# Shaping a Minibinder Against a Nudix Hydrolase Domain

The target is a Nudix hydrolase domain-containing protein. Its binding site spans several strands and loops, where aromatic side chains and prolines lie among positively charged lysines and arginines.

Target sequence: MSNRGITSAGLLLFRRSGDALEVLIAHMGGPFWARKDEGAWSIIKGQYEPPEEPFDAARREFTEETGSPPPTGTPLPLGDVVQGSGKRVTAWAIESDFDPGSIRSQTFTVEWPPRSGKMQEFPEIDRAEWFDADTAKGKLVRAQAAFVDRLVRELGEPAAAE

The binder has 78 residues in four helices, with a loop between helices 3 and 4 that also meets the target.

Starting binder sequence: SSEVEEMLQEIMDEYGDEMKEAVGADPNATNEQKAQNMLESLEQSVEAAKLHDQPYGDMQALRNKAEKLLEKVKKENQ

Here is the predicted structure of the unmutated complex.
Amino acid sequence: MSNRGITSAGLLLFRRSGDALEVLIAHMGGPFWARKDEGAWSIIKGQYEPPEEPFDAARREFTEETGSPPPTGTPLPLGDVVQGSGKRVTAWAIESDFDPGSIRSQTFTVEWPPRSGKMQEFPEIDRAEWFDADTAKGKLVRAQAAFVDRLVRELGEPAAAE
Amino acid sequence: SSEVEEMLQEIMDEYGDEMKEAVGADPNATNEQKAQNMLESLEQSVEAAKLHDQPYGDMQALRNKAEKLLEKVKKENQ
Repeated sequence: MSNRGITSAGLLLFRRSGDALEVLIAHMGGPFWARKDEGAWSIIKGQYEPPEEPFDAARREFTEETGSPPPTGTPLPLGDVVQGSGKRVTAWAIESDFDPGSIRSQTFTVEWPPRSGKMQEFPEIDRAEWFDADTAKGKLVRAQAAFVDRLVRELGEPAAAE
Repeated sequence: SSEVEEMLQEIMDEYGDEMKEAVGADPNATNEQKAQNMLESLEQSVEAAKLHDQPYGDMQALRNKAEKLLEKVKKENQ
């Protein structure tokens, strides 16, 4: 039994584009992430607490973060990763196409500039894109790259036939 | 000192243009005021990241650099 901090659950959508495996990942919004790229992307995820089941939370968070219903394909469990803060993230992969341009992210409000008294709204995710697996691993929060490796293994991606 | 100014610039470069605007809005601000503003801004950013399920490790490291900068500036002002 763990008494570590908050846990999160999320979905990693994937698709085939010819022979390439692509995954959908989202760029974190807010003023300190807006101009960063490497390590600044995440699976679409969010925090949850018992008694909510992690997969139910992953689907709920997909809708909250994108404004769209979650995809309905067979979920492939990807297990957990632990980020540098100690936060645990659990993920499932689902094969689905999805238009990143359709995203309507929830927003949060923060005082920005700092100490200005000005409250500003920022989207929780400010964009999403499909990337091939190798590119996605470079963009994701470092610990989350393991989800892509596990997806590749779960799909039985062949080594080159030769 | 030039070391303080280099540390200020390093933190601003790592955090980005928004930190630059927040810290440098007052052209008359002293280096101590700038360092204090950086520290408070980074503390706010770490707490916002925690609240919104975003990574904060890099921001925490920058916050720690800002704390050391403030200590150095206060010693230089004695």

All structures and effects on binding described here are computed estimates, untested by experiment. Each mutant is made from and compared with the template, the best design up to that point.

## Helices 2 and 3 against the target's loops

The first mutation changes alanine 49 to methionine in helix 3, and the mutant is predicted to bind far better. Alanine touches only the target's Phe32, whereas methionine reaches both Phe32 and Trp33. Its long, flexible, nonpolar side chain probably covers these rings more fully. Elsewhere, binder Tyr15 and Glu18 gain contacts with target Pro114 and Pro113, respectively, while binder Met59 leaves target Phe32. This mutant becomes the template.

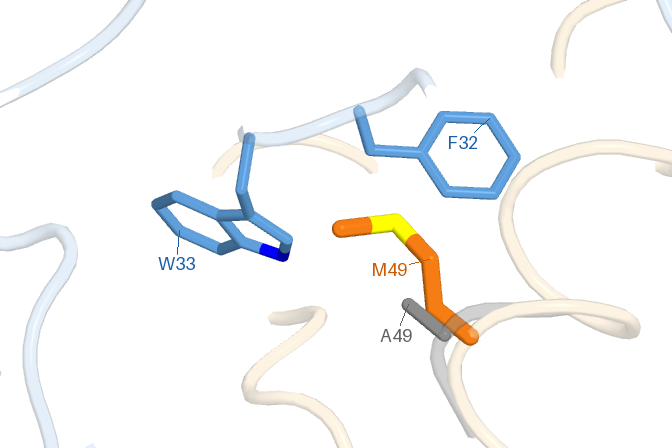
Alanine 49 to methionine beside target Phe32 and Trp33, with the old side chain gray, the new one orange and target residues blue. These views use one predicted model apiece and draw its polar contacts as dashes; only those that persist from model to model count as bonds in the text.

The next mutant combines methionine 12 to alanine, alanine 22 to serine and leucine 51 to glutamate. One would expect it to bind about as tightly as the template, which is retained. Position 12, in helix 1, has no lasting target contact either way. Binder Ser22, in helix 2, hydrogen-bonds to the backbone of target Pro114, which alanine only grazes, and binder Glu51 adds a backbone hydrogen bond with target Gln47. New hydrogen bonds may yield little when they merely replace bonds to water.

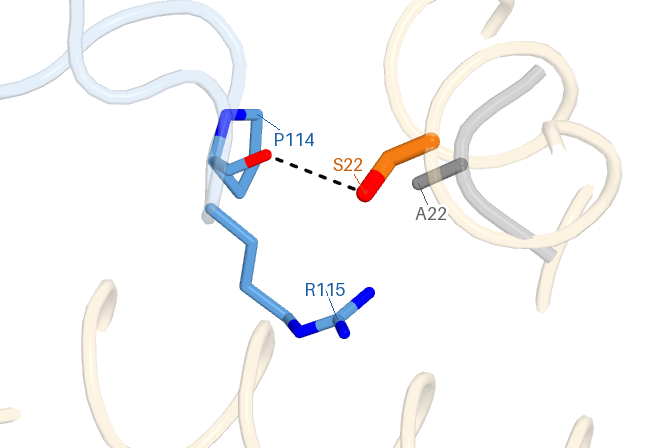
Alanine 22 to serine, with target Pro114 and Arg115.

Changing glutamate 40 to aspartate, in helix 3, gives predicted binding on par with the template, and glutamate stays. The shorter acid rests against target Arg115 but loses the salt bridge to it, and binder Asn37 stops packing against that arginine. The salt bridge itself thus appears dispensable.

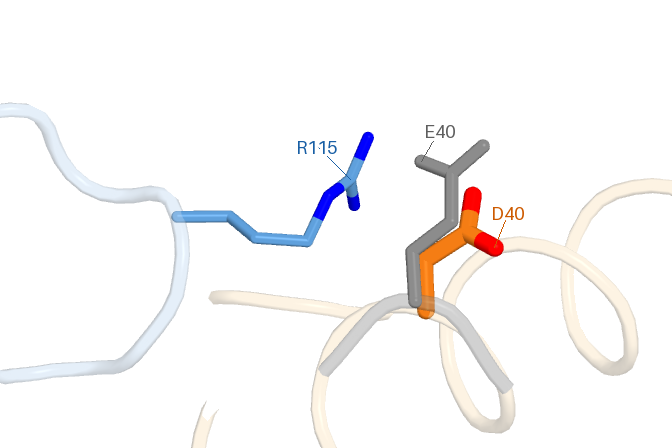
Glutamate 40 to aspartate, with target Arg115.

For glutamate 40 to lysine, the prediction is far worse binding. Lysine still lies against target Arg115, but puts a positive charge where the salt bridge was, so repulsion is a likely cause. Binder Glu18 also loses its contact with target Pro113.

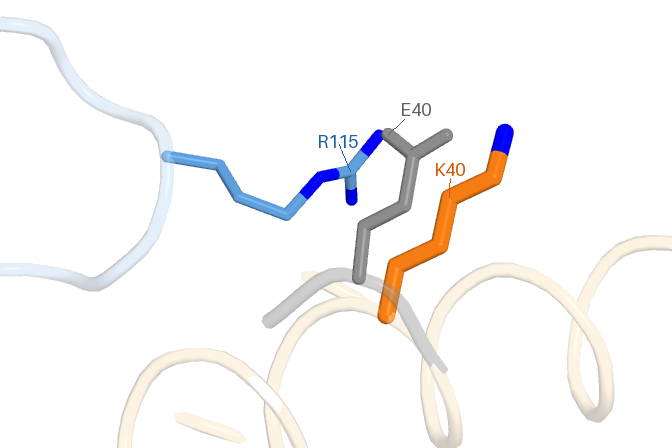
Glutamate 40 to lysine, with target Arg115.

## The loop between helices 3 and 4

With glutamine 54 to asparagine, one would expect much weaker binding. In the template, this loop glutamine hydrogen-bonds to the target's Trp33 and Gly29 backbone. The mutant cannot be placed reliably on the target, so its contacts are unknown. An amide on a side chain one carbon shorter may be unable to reach both partners.

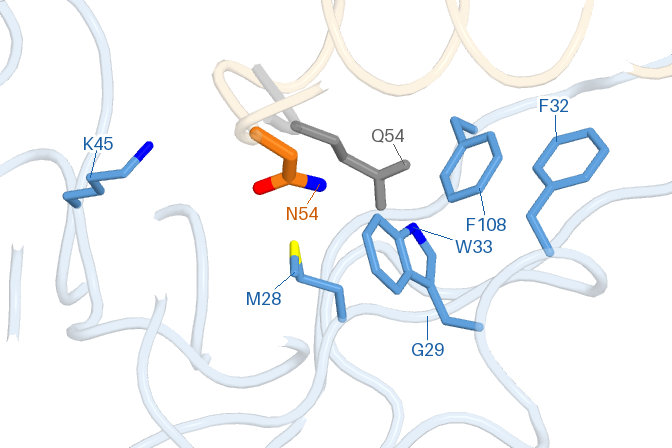
Glutamine 54 to asparagine, with target residues including Gly29, Phe32 and Trp33.

The tyrosine 56 to histidine mutant shows modeled binding comparable to the template's and is not adopted. Either ring lies against target Ser85, suggesting that this contact does not specifically require tyrosine.

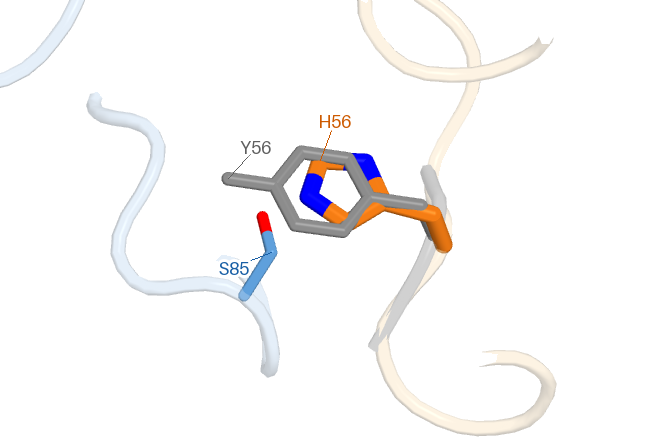
Tyrosine 56 to histidine, with target Ser85.

Mutating aspartate 53 to tyrosine is predicted to make binding worse. Aspartate forms salt bridges with the target's Lys45 and Lys87, a hydrogen bond with its Ser8 and a backbone hydrogen bond with its Lys45. Tyrosine keeps only the packing against target Gln47, and a neutral ring is probably a poor substitute for an acid between two lysines. Nearby, binder Gln54 gains packing against target Trp33, while binder Pro55 loses target Val141.

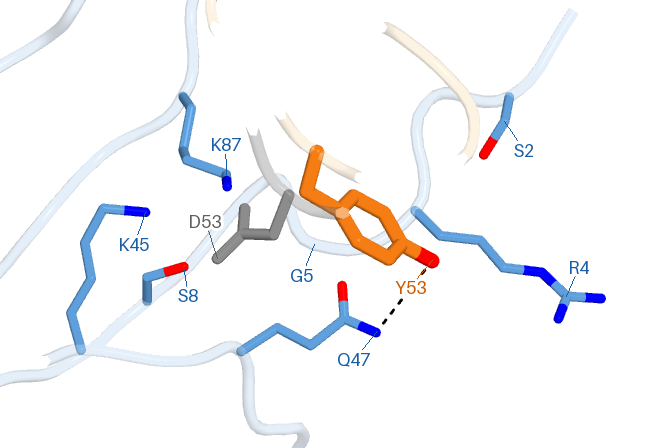
Aspartate 53 to tyrosine, with target residues including Ser8, Lys45, Gln47 and Lys87.

One would expect the glutamine 54 to histidine mutant to bind far more weakly. Histidine packs against the target's Met28 and Trp33 and keeps a hydrogen bond to the latter, but loses the bond to the target's Gly29 backbone. Together with the asparagine result, this suggests that both the reach and the bonding geometry of glutamine matter.

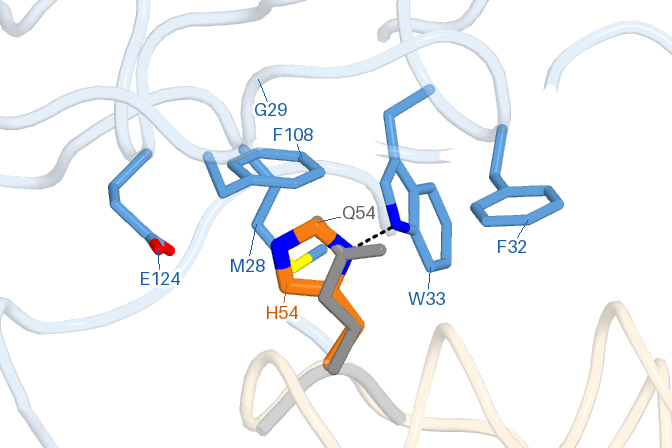
Glutamine 54 to histidine, with target residues including Met28, Gly29 and Trp33.

## The helical face and the adjoining loop

Glutamate 40 to aspartate, serine 45 to threonine and alanine 48 to valine are next combined in helix 3. Predicted binding is weaker than the template's. Binder Asp40 again lacks the salt bridge, and Thr45 keeps serine's contact with target Phe32. Position 48 trades that ring for target Val110, while binder Tyr15 loses target Pro114. Since aspartate alone changes little, the branched threonine and valine may fit or support the helix poorly, but neither is tested separately.

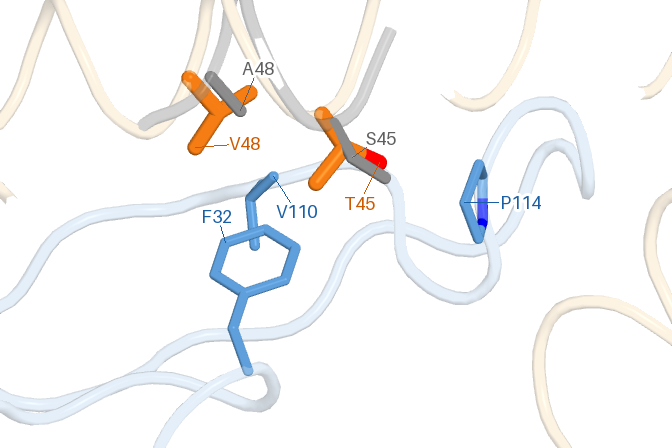
Alanine 48 to valine and serine 45 to threonine, with target Phe32, Val110 and Pro114.

Methionine 12 to alanine and alanine 22 to serine now return with lysine 34 to leucine. This mutant is predicted to bind better and becomes the template. Binder Ser22 rests against target Pro114, hydrogen-bonds to its backbone and makes a backbone hydrogen bond with target Arg115. Binder Glu21 gains a salt bridge to target Lys118, while positions 12 and 34 have no persistent target contact before or after. The earlier combination with Glu51 gives no gain, so the contacts do not settle which mutation deserves credit.

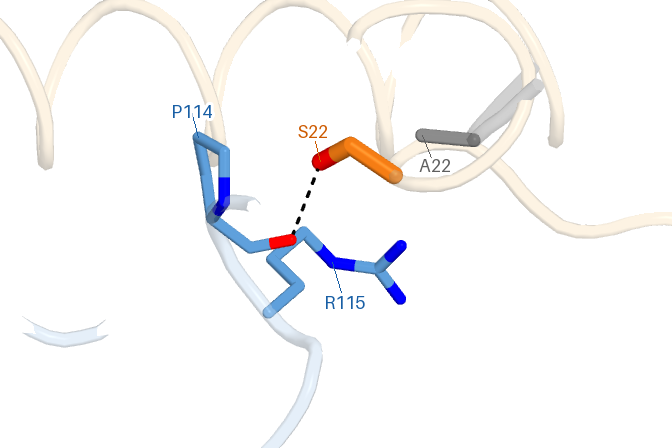
Alanine 22 to serine, shown beside target Pro114 and Arg115.

With tyrosine 15 to arginine, alanine 48 to arginine and proline 55 to lysine, one would expect far weaker binding. In the template, these positions contact the target's Trp112, its Phe32, and its patch of Met28, Trp33 and Val141, respectively. The mutant yields no dependable model of the complex. Added positive charges plausibly suit neither these nonpolar partners nor the basic residues around them, though their separate effects are unknown.

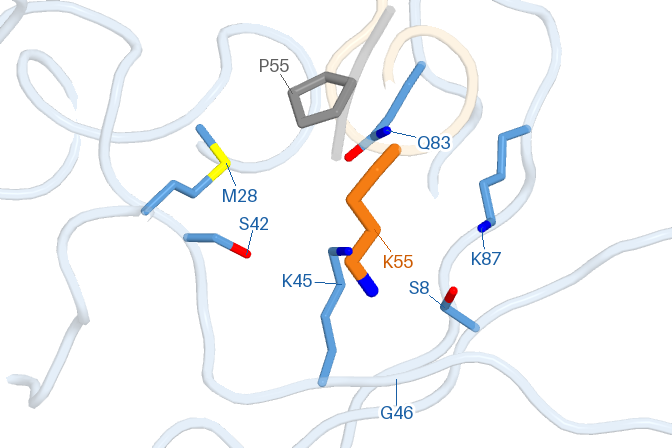
Proline 55 to lysine, overlaid on the earlier design's pose, with target residues including Met28, Lys45 and Lys87.

The glutamate 40 to tyrosine mutant shows much weaker computed binding than the template. It removes the acid paired with target Arg115, and its placement is uncertain. With aspartate tolerated and both lysine and tyrosine disfavored, negative charge seems to be what this position needs.

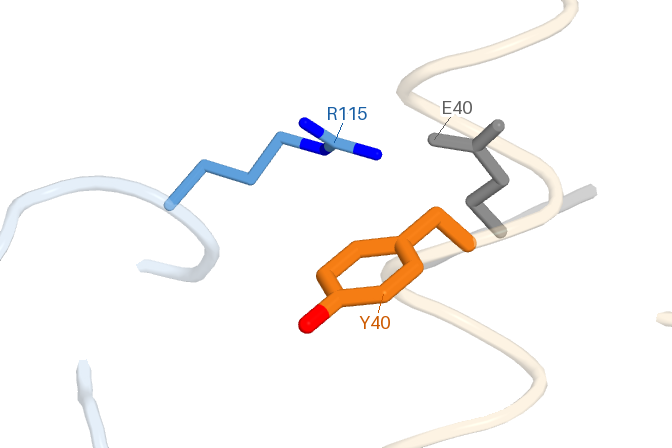
Glutamate 40 to tyrosine, with target Arg115.

For glutamate 21 to phenylalanine, histidine 52 to tryptophan and glutamine 54 to leucine together, the prediction is far worse binding. In the template, Glu21 meets target Pro113 and Lys118, and His52 lies against target Phe108. No trustworthy pose shows what replaces these contacts. Leucine cannot make glutamine's side-chain hydrogen bonds, but the lost charge or the bulkier ring could also contribute.

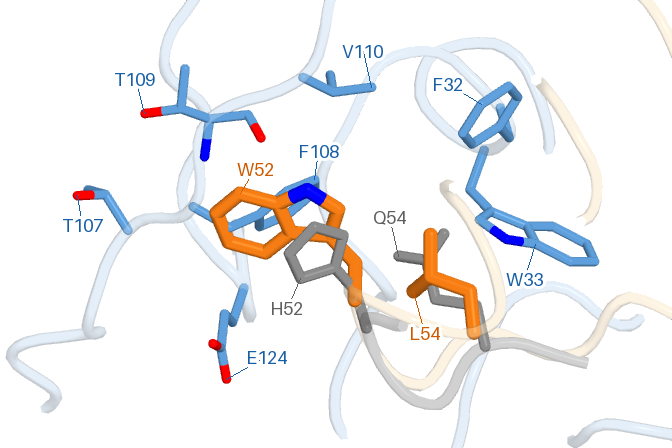
Histidine 52 to tryptophan and glutamine 54 to leucine, overlaid on the earlier design's pose, with target residues including Trp33 and Phe108.

Another mutant carries methionine 49 to valine, glutamine 54 to leucine and proline 55 to methionine. One would expect it to bind much more weakly. All three original residues contact target Trp33, and the mutant's arrangement is unresolved. No single mutation can be blamed, but nonpolar character alone appears insufficient around this ring.

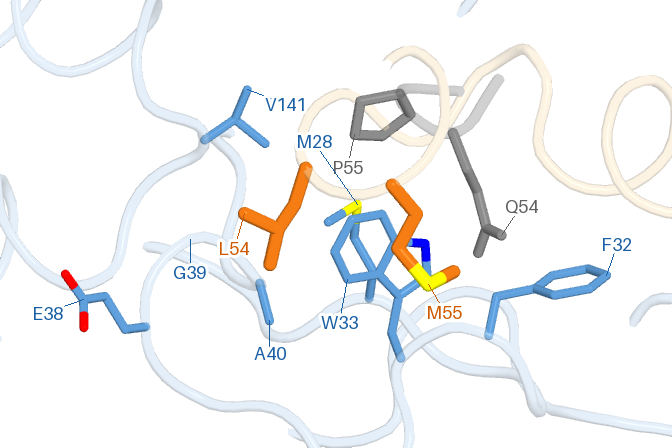
Glutamine 54 to leucine and proline 55 to methionine, overlaid on the earlier design's pose, with target residues including Met28, Trp33 and Val141.

Combining serine 22 to aspartate, alanine 48 to glycine and aspartate 53 to asparagine gives far weaker predicted binding. Binder Asp22 exchanges serine's contacts for a salt bridge to target Arg115, and Gly48 scarcely reaches target Phe32. Binder Asn53 hydrogen-bonds to target Gln47 but lacks the salt bridges to the lysines. The binder also shifts, separating its Glu21 from target Pro113 and Lys118 and breaking the hydrogen bond from its Gln54 to target Trp33. These losses together probably outweigh the new bonds.

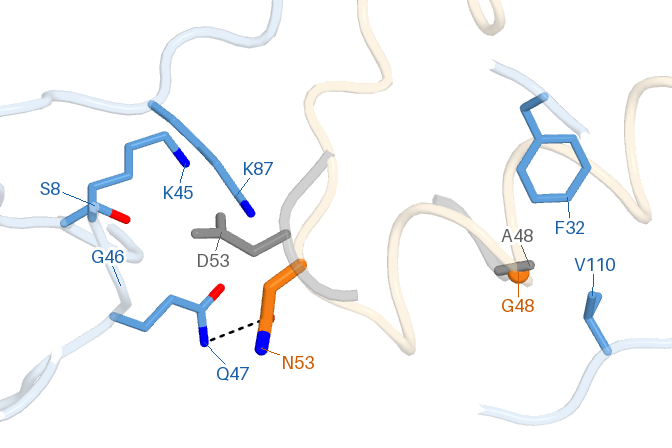
Aspartate 53 to asparagine and alanine 48 to glycine, with target residues including Phe32, Lys45, Gln47 and Lys87.

## Around the target's Trp112 to Arg115 loop

Changing methionine 19 to phenylalanine, in helix 2, is predicted to improve binding, and this mutant becomes the template. Methionine has no steady partner on the target, whereas phenylalanine packs against target Trp112 and Pro114. A flat aromatic ring suits both tryptophan and proline, which likely explains the gain. Neighboring contacts rearrange as well. Binder Tyr15 moves from target Trp112 to Phe32, and binder Glu18 loses its packing against target Trp112 and its salt bridge to target Arg35. Binder Asp13 gains a backbone hydrogen bond with that arginine, and binder Glu14 pairs with target Lys36.

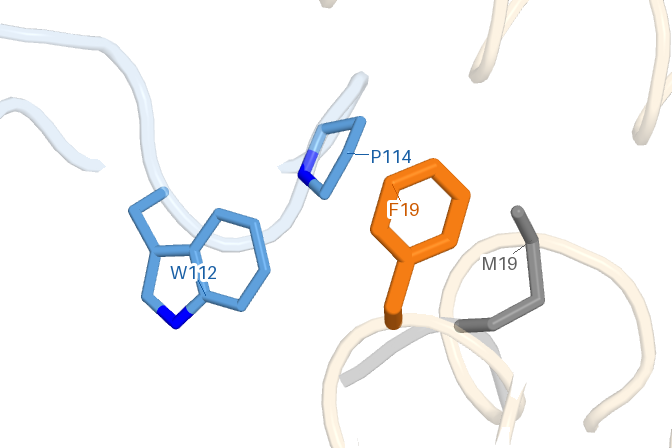
Methionine 19 to phenylalanine, with the old binder overlaid on the new pose beside target Trp112 and Pro114.

With asparagine 37 to tyrosine, in helix 3, one would expect far weaker binding. Tyrosine still rests against target Arg115 but trades the hydrogen bond to it for one to the target's Pro114 backbone. The new contacts of binder Asp13, Glu14 and Tyr15 disappear, as Tyr15 returns to target Trp112 and Pro114 and binder Asp17 pairs with target Arg35. The large ring may disturb how the helices sit on the target.

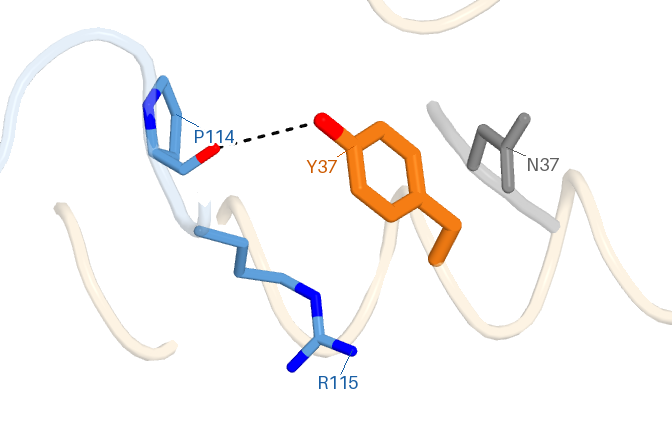
Asparagine 37 to tyrosine, with target Pro114 and Arg115.

## The interface as a whole

The best design is the template carrying methionine 12 to alanine, methionine 19 to phenylalanine, alanine 22 to serine, lysine 34 to leucine and alanine 49 to methionine. It is predicted to bind far better than the starting design, and its interface is modeled with confidence.

Final binder sequence: SSEVEEMLQEIADEYGDEFKESVGADPNATNEQLAQNMLESLEQSVEAMKLHDQPYGDMQALRNKAEKLLEKVKKENQ

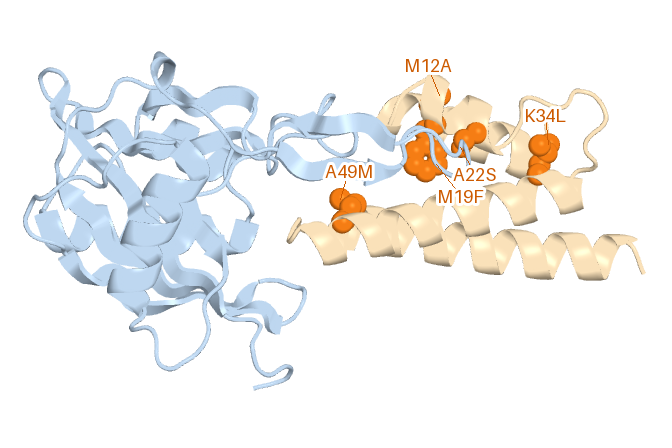
The final complex, with the target pale blue, the binder pale orange and side chains that differ from the start as orange spheres.

The predictions favor a binder that covers two nonpolar patches, with methionine at 49 against target Phe32 and Trp33, and phenylalanine at 19 against target Trp112 and Pro114. Around these, they favor an acid at 40 and asparagine at 37 beside target Arg115, aspartate at 53 between target Lys45 and Lys87, and glutamine at 54 reaching target Gly29 and Trp33. Binder Ser22, Ala48 and Pro55 seem worth keeping, although the evidence comes only from combined mutations, and position 56 accepts tyrosine or histidine. The predictions disfavor positive charge facing target Arg115, bulky rings in place of the polar residues at 37, 40, 53 and 54, and a shorter amide at 54.